# Mutating a nanobody against Armadillo repeat-containing protein 1

The target is Armadillo repeat-containing protein 1 from the turkey, Meleagris gallopavo, and the sequence used may be just one domain of it. The site lies across helices and adjoining loops, where hydrophobic side chains sit among acidic and amide groups.

Target sequence: MNSTMSEEPDALSVVNQLRDLAADPLNRRAIVQDQGCLPGLILFLDHPSPPVVHSALLALRYLAECRANREKMKGELGMMLSLQNVIQK

Starting nanobody (VHH): QVQLQESGGGLVQAGGSLRLSCTASGRTLYNRSMGWFRQAPGKDREFVAAINLSSGSTDNAGSVKGRFTISRDNAKNTVYLQMNSLKPEDTAVYYCAASLLTTPRAPRLYVYWGQGTQVTVSS

In silico complex, binder last:
């Protein structure tokens, strides 16, 4: 049912929409405080498609421009960076 | 691409009830929530209620709490707004919307919108 030959275009559409939402400073707090968006963006960093990874990174950079977000993002990214240090070395 | 179709609006007397429906079609897999907003003449669009499509958790605006109930049928990609004890001030165009976030209240956080359905409550 949810399996598609176009999974990359679907994922890219979603992450681009999150990136575009994050580009607006008024949205950044709400996006990070959402229970699913930050974990989802971090999971997109492990996506096989480079455009998806690039858009997820840009979204995360926009979100980090809001200083109030940095503690929560640091906690989530700290766990992700620990996992990446094991994998990408 | 997600398309939202509202139905169930109409004219009703104060104290009455209506049930609105919103059916989503297209690539709905990534929507985390759906909700209802309303816009009365000369006013800004305001949050009414939203539901987390995964958990079923809901959030209702204070002005409709206890009178309106949002619910879902994920098998039909449909969300309902049961509106009871309707008042003339509930008169508005009601819009269905979908978001990638979990039940946000701000309209700018909703990516997909329906065309709206008119609800008119006469005294």
């Amino acid at each position: 049912m949810n399996s598609t030959m176009s999974e990359e275009p679907d994922a890219l559409s979603v992450v681009n929409q999150l990136r575009d939402l994050a580009a607006d400073p008024l949205n950044r707090r709400a996006i990070v405080q959402d229970q699913g968006c930050l974990p989802g963006l971090i999971l997109f960093l492990d996506h096989p498609s480079p455009p998806v990874v690039h858009s997820a990174l840009l979204a995360l950079r926009y979100l980090a421009e809001c200083r109030a977000n940095r503690e929560k993002m640091k906690g989530e990214l700290g766990m992700m960076l620990s996992l990446q240090n094991v994998i990408q070395k | 691409q997600v398309q939202l179709q509202e139905s169930g609006g109409g004219l009703v007397q104060a104290g009455g009830s209506l049930r609105l429906s919103c059916t989503a079609s297209g690539r709905t897999l990534y929507n985390r929530s759906m909700g209802w907003f309303r816009q009365a003449p000369g006013k800004d669009r305001e949050f009414v209620a939203a539901i987390n499509l995964s958990s079923g958790s809901t959030d209702n605006a204070g002005s409709v709490k206890g009178r309106f109930t949002i619910s879902r049928d994920n098998a039909k990609n449909t969300v309902y707004l049961q509106m009871n004890s309707l008042k003339p001030e509930d008169t508005a165009v009601y819009y269905c919307a979908a978001s990638l976030l979990t039940t946000p209240r701000a309209p700018r956080l909703y990516v997909y919108w329906g065309q709206g359905t008119q609800v008119t409550v006469s005294s």

Every structure and every change in binding described here comes from computation, not from experiment. Residues are numbered sequentially along each chain, not by an antibody scheme.

The nanobody starts out binding, as modelled, through two loops. In CDR1, Arg27 and Tyr30 meet the target around its Asp10. CDR3 reaches from the target's Gln17 to its Cys37.

All mutations are in the nanobody. Each variant is built on and compared with the reference, the leading design at that point, and its mutations are kept only if it does better.

## Tyr30Leu and Arg108Pro

With Tyr30Leu and Arg108Pro, computed binding drops sharply. In the reference, Tyr30 rests on the target's Asp10 and Val14, while CDR3's Arg108 lies against the target's Leu26 and Asn27 and hydrogen-bonds to the latter. Leucine lacks the broad ring and proline cannot donate a hydrogen bond, so either could be responsible. The variant has no reliable placement on the target.

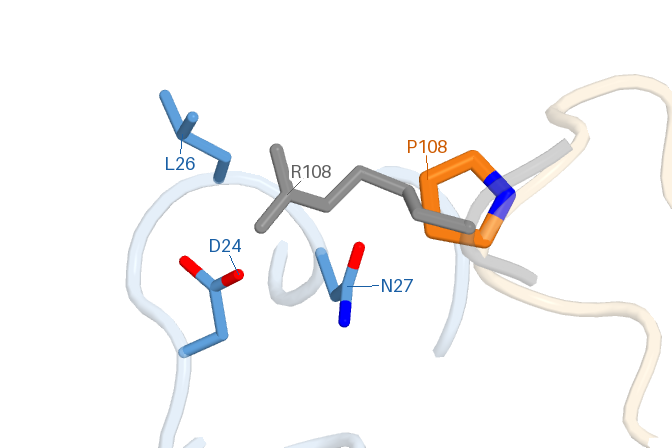
Arg108Pro beside the target's Asp24, Leu26 and Asn27, with the old side chain gray, the new one orange and target residues blue. In every panel, a dashed line is a polar contact in that particular model; the text follows the consensus of the predictions, so the two can differ.

## Tyr30Arg and Leu101Lys

Tyr30Arg with Leu101Lys is predicted to weaken binding greatly. CDR3's Leu101 normally nestles among the target's Ala30, Ile31, Asp34 and Cys37. Despite the aspartate, this patch is mostly nonpolar and probably a costly place to bury a lysine. The Tyr30 ring also goes, and the new contacts are too uncertain to read.

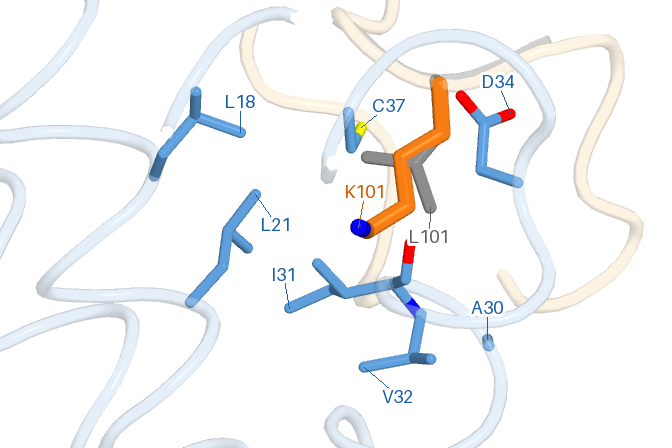
Leu101Lys, overlaid on the earlier design's pose, near the target's Ala30, Ile31, Asp34 and Cys37.

## Leu101Asn and Arg108Tyr

When Leu101Asn joins Arg108Tyr, the modelled interface deteriorates badly. Asparagine is near leucine in size but polar, a likely mismatch for the target's Ile31. Tyrosine replaces a flexible arm with a rigid ring beside the target's Asn27. With no dependable pose, both explanations remain inferences.

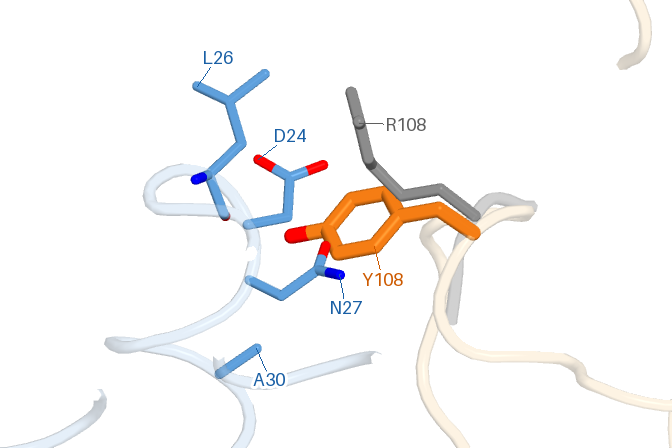
Arg108Tyr, superimposed on the earlier pose, with the target's Leu26, Asn27 and Ala30.

## Asn31Leu and Arg32Lys

Asn31Leu and Arg32Lys make the modelled interaction stronger, and this variant becomes the reference. Both are in CDR1. Position 31 has no lasting contact with the target before or after. Arg32 only grazes the target's Gly36, whereas Lys32 brushes the stretch from Asp34 to Cys37, putting its positive charge near an acid. Meanwhile, the nanobody's Leu101 loses touch with the target's Ala30. Such faint shifts do not explain the gain well.

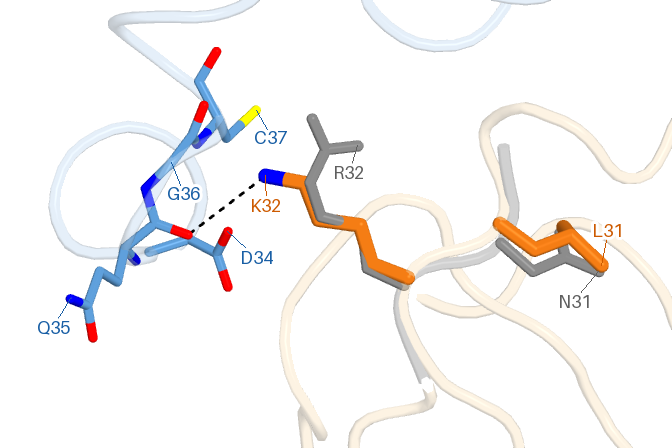
Arg32Lys and Asn31Leu with the target's Asp34, Gln35, Gly36 and Cys37.

## Tyr30Lys and Arg108Asn

Combining Tyr30Lys with Arg108Asn sends computed binding far down. Where Tyr30 covers the target's Asp10, Ala11 and Val14, lysine keeps only Val14. Asn108 still hydrogen-bonds to the target's Asn27, but loses arginine's close fit against Leu26 and Asn27 and its bond to the Leu26 backbone. Elsewhere, the nanobody's Gln1 gains a hydrogen bond to the target's Ser13, and its Tyr112 sits less snugly on the target's Gln17. Reduced surface coverage is a plausible cause.

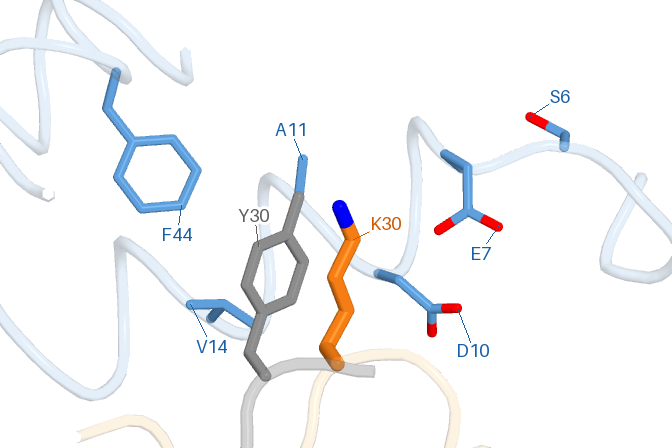
Tyr30Lys near the target's Asp10, Ala11, Val14 and Phe44.

## Val111Leu and Tyr112Trp

The CDR3 pair Val111Leu and Tyr112Trp leaves the modelled interaction much weaker. Leu111 touches the target's Gln17 and Leu21, just as valine does. Trp112 stays against Gln17 but lacks tyrosine's hydrogen bond to it. That difference seems small for so large a decline, and the added bulk of the two neighbours may also matter.

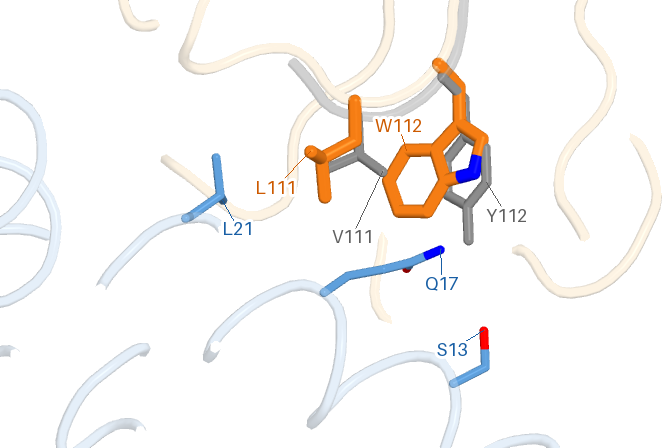
Val111Leu and Tyr112Trp beside the target's Ser13, Gln17 and Leu21.

## Lys32Thr and Thr102Lys

Lys32Thr together with Thr102Lys causes a steep fall in predicted binding. CDR3's Thr102 hydrogen-bonds to the target's Asp34 through both backbone and side chain. Lysine offers a complementary charge, but may be too long for this close approach. Thr32 also removes a charge from the same neighbourhood, and the variant finds no convincing pose.

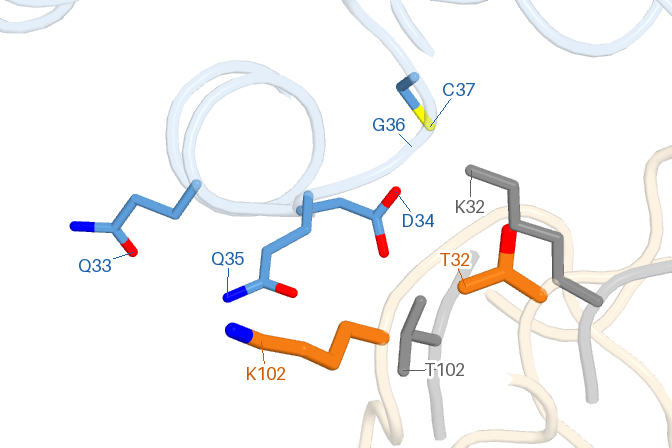
Thr102Lys and Lys32Thr with the target's Gln33 through Cys37.

## Tyr30Met and Val111His

Under Tyr30Met and Val111His, the modelled interface deteriorates severely and its geometry becomes uncertain. Methionine is hydrophobic but cannot reproduce a flat ring over the target's Asp10, Ala11 and Val14. Histidine brings a larger, polar group to the spot where valine meets the target's Gln17 and Leu21. Either could spoil the fit.

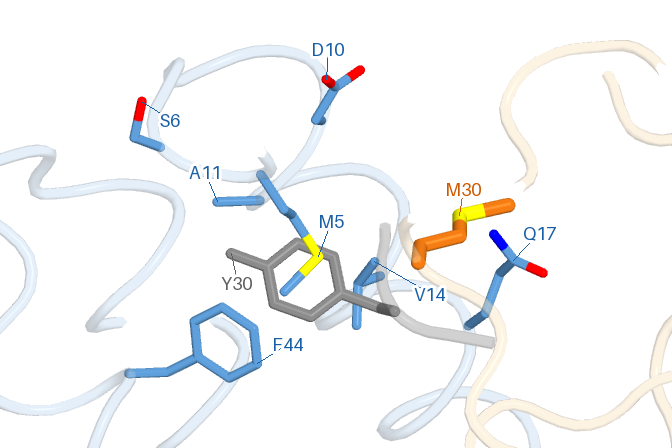
Tyr30Met among the target's Asp10, Ala11, Val14 and Phe44.

## Arg108Leu and Leu109Met

Arg108Leu and Leu109Met are predicted to weaken binding by a wide margin. Leucine at 108 cannot form arginine's hydrogen bonds to the target's Leu26 backbone and Asn27. Methionine replaces a branched side chain that rests on the target's Asn27 and Ala30. No trustworthy pose emerges, but hydrophobic character alone appears insufficient here.

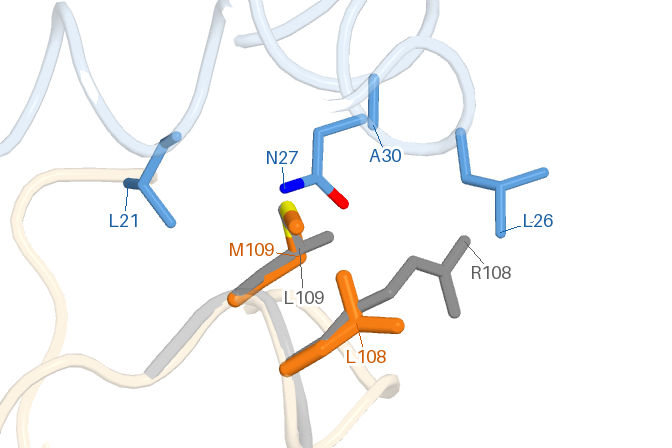
Leu109Met and Arg108Leu, laid over the earlier pose, with the target's Leu21, Leu26, Asn27 and Ala30.

## Arg27Lys and Arg108His

For Arg27Lys plus Arg108His, computed binding goes down steeply. The nanobody's Arg27 lies against the target's Asp10 and forms a salt bridge with it. Lysine keeps that charge but not the flat guanidinium group, while histidine at 108 is shorter than arginine and usually neutral. The complex is too ill-defined to show which loss counts more.

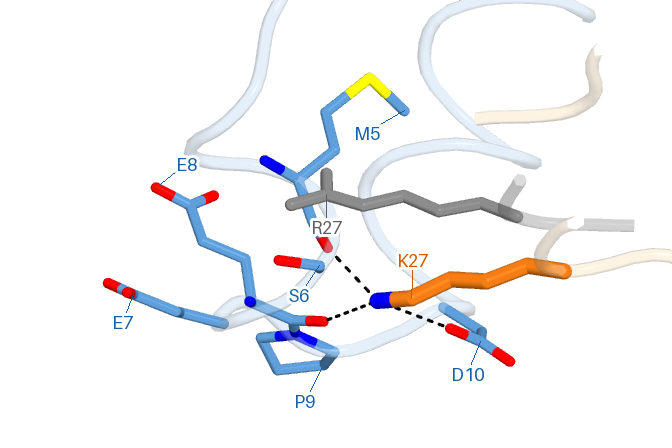
Arg27Lys near the target's Glu7, Glu8, Pro9 and Asp10.

## Leu29Ile and Arg108Lys

Leu29Ile and Arg108Lys make the modelled interaction far weaker. Neither residue at CDR1 position 29 holds a contact with the target. Lys108 still leans on the target's Asn27, but the hydrogen bonds and the contact with the target's Leu26 disappear. This suggests that positive charge cannot stand in for arginine's shape and hydrogen-bond donors, although Ile29 could be acting indirectly.

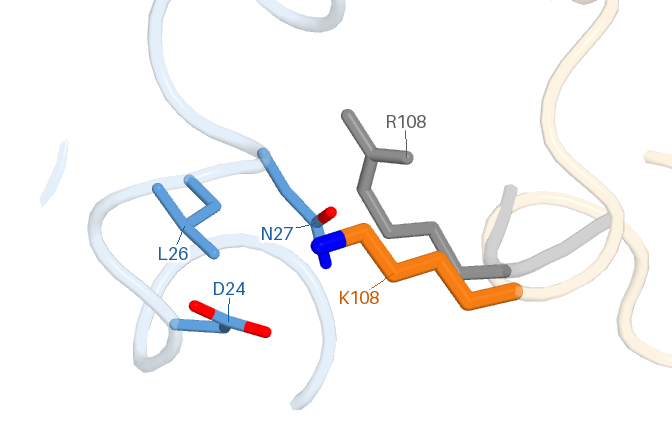
Arg108Lys beside the target's Asp24, Leu26 and Asn27.

## Leu101Gly and Thr102Ser

With Leu101Gly and Thr102Ser, predicted binding falls a long way. Glycine removes the side chain that sits against the target's Ile31 and Asp34, and it makes the loop more flexible. Serine retains a hydroxyl that could reach Asp34, so glycine is the likelier cause. The variant's placement is too doubtful to confirm this.

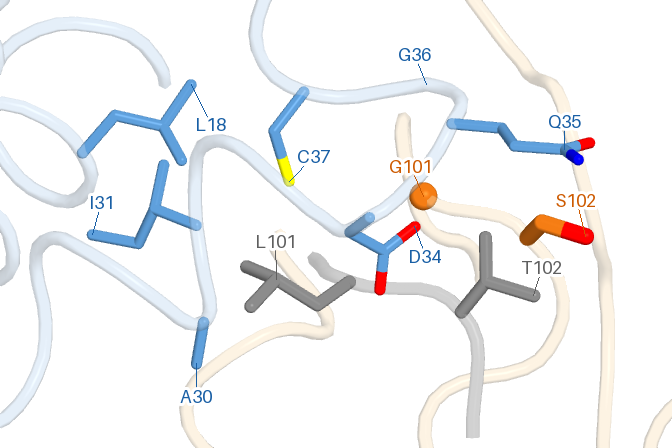
Leu101Gly and Thr102Ser with the target's Ala30, Ile31, Asp34 and Cys37.

## Arg108Gln and Tyr112Leu

After Arg108Gln and Tyr112Leu, the modelled interface is much worse. Gln108 only skims the target's Leu21 and Asn27, without arginine's hydrogen bonds, and Leu112 lets go of the target's Gln17. The nanobody's Lys32 gains a salt bridge to the target's Asp34, which apparently cannot offset the losses in CDR3.

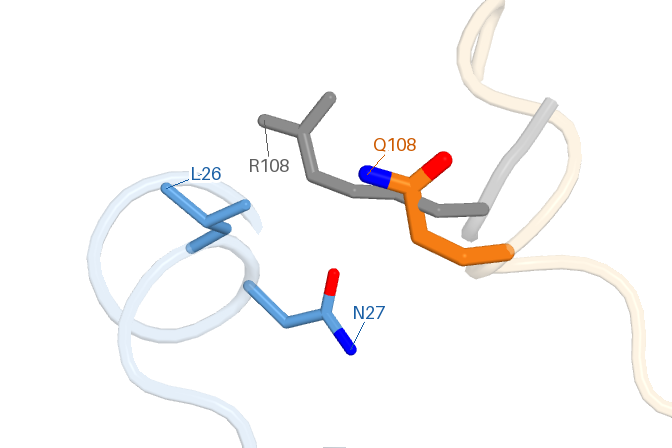
Arg108Gln next to the target's Leu26 and Asn27.

## Leu100Tyr and Thr102Asn

Leu100Tyr and Thr102Asn are predicted to strengthen binding, and both pass into the new reference. In CDR3, Tyr100 keeps leucine's contacts with the target's Val14 and Gln17 but not Leu18. Asn102 preserves the backbone hydrogen bond to the target's Asp34 and lies against that residue, giving up threonine's side-chain bond.

Other nanobody residues shift too: Gln1 hydrogen-bonds to the target's Ser13, Arg27 reaches the target's Pro9, and Leu29 meets the target's Asp10. Tyr112 loses its hold on the target's Gln17, so that hydrogen bond appears dispensable in this design. The gain may come from the nanobody settling differently, and neither mutation can be credited alone.

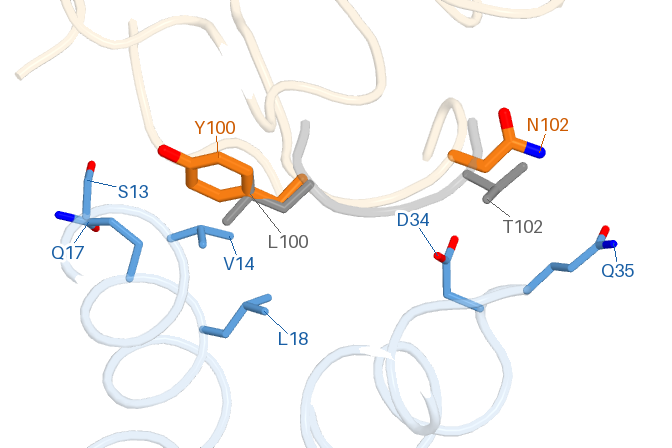
Leu100Tyr and Thr102Asn with the target's Val14, Gln17, Leu18 and Asp34.

## Leu53Gln and Leu109Tyr

Adding Leu53Gln and Leu109Tyr lowers computed binding drastically, leaving no credible pose. Leu53, in CDR2, has no persistent contact with the target, so any effect there is probably indirect. Leu109 fits against the target's Asn27 and Ala30, where a tyrosine ring may be too large.

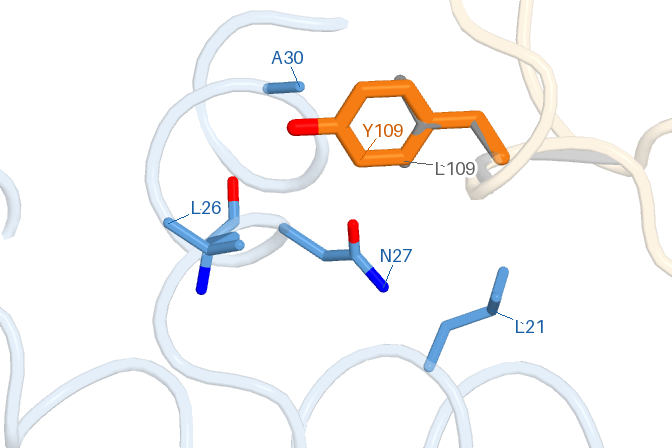
Leu109Tyr, overlaid on the earlier pose, near the target's Leu26, Asn27 and Ala30.

## Tyr30Leu and Leu101Trp

Tyr30Leu paired with Leu101Trp makes the modelled interaction a great deal weaker. Tyr30 now spans the target's Asp10, Val14 and Phe44, a surface that leucine probably cannot cover. Tryptophan is hydrophobic but may overfill Leu101's place among the target's Ile31, Asp34 and Cys37. The variant's own contacts are unresolved.

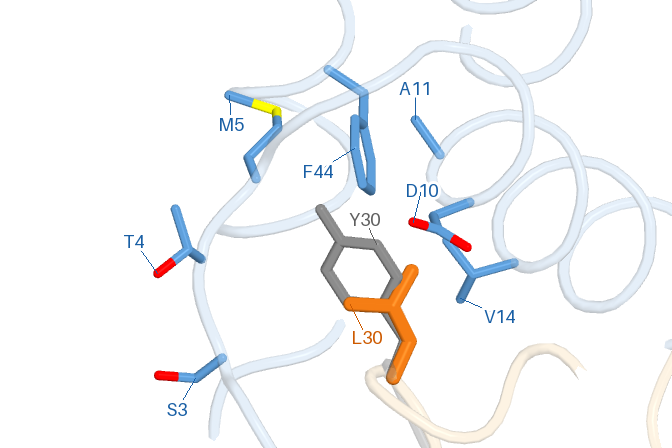
Tyr30Leu, superimposed on the earlier pose, with the target's Asp10, Ala11, Val14 and Phe44.

## Tyr30Thr and Tyr112Arg

With Tyr30Thr and Tyr112Arg, the modelled interface deteriorates greatly and no clear pose remains. Threonine keeps a hydroxyl but lacks the ring that reaches the target's Val14 and Phe44. Tyr112 by now only brushes the target's Ser13 and Gln17, which points toward position 30, though a new charge at 112 could contribute.

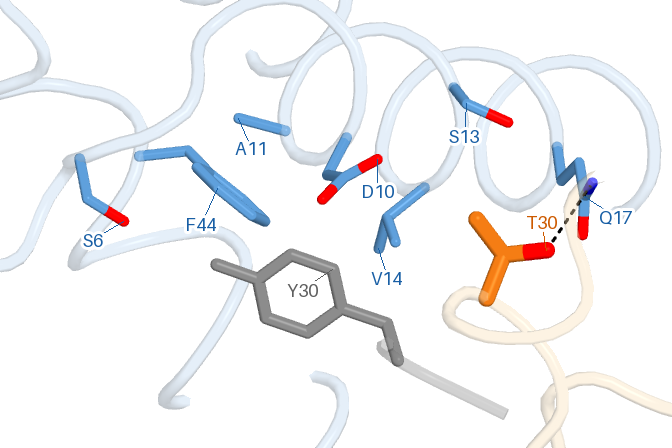
Tyr30Thr among the target's Asp10, Val14, Gln17 and Phe44.

## What the target wants from a binder

The best design carries Asn31Leu, Arg32Lys, Leu100Tyr and Thr102Asn. Its computed binding is far stronger than that of the starting nanobody, and its interface is predicted with confidence.

Final sequence: QVQLQESGGGLVQAGGSLRLSCTASGRTLYLKSMGWFRQAPGKDREFVAAINLSSGSTDNAGSVKGRFTISRDNAKNTVYLQMNSLKPEDTAVYYCAASYLNTPRAPRLYVYWGQGTQVTVSS

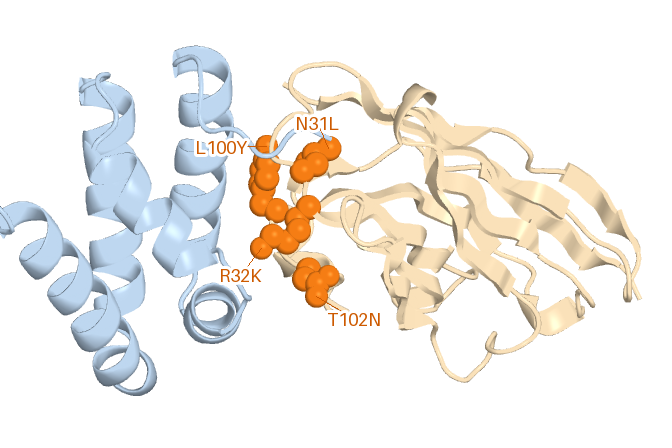
The final complex, with the target pale blue, the nanobody pale orange and side chains that differ from the start as orange spheres.

In CDR1, the predictions favor an aromatic ring at position 30, over the target's Asp10, Val14 and Phe44, and arginine at 27 to pair with Asp10. Lys32, carried in with Leu31, ends up forming a salt bridge to the target's Asp34 and a hydrogen bond to its Gln35 backbone.

In CDR3, they favor leucine at 101 against the target's Ile31 and Cys37, and arginine at 108 to lie along the target's Leu26 and Asn27 and hydrogen-bond to the latter. Tyrosine at 100 and asparagine at 102 work as a pair, with the backbone of 102 bonded to the target's Asp34. Modest aliphatic side chains suit 109, beside the target's Ala30, and 111, beside its Leu21.

The predictions argue against removing the ring at 30, replacing Arg108 even with lysine, putting polar, tiny or bulky residues at 101, and enlarging 109 or 111. Because every variant changes two residues, these preferences are inferences, best supported at positions 30, 101 and 108, where varied replacements all accompany large predicted losses.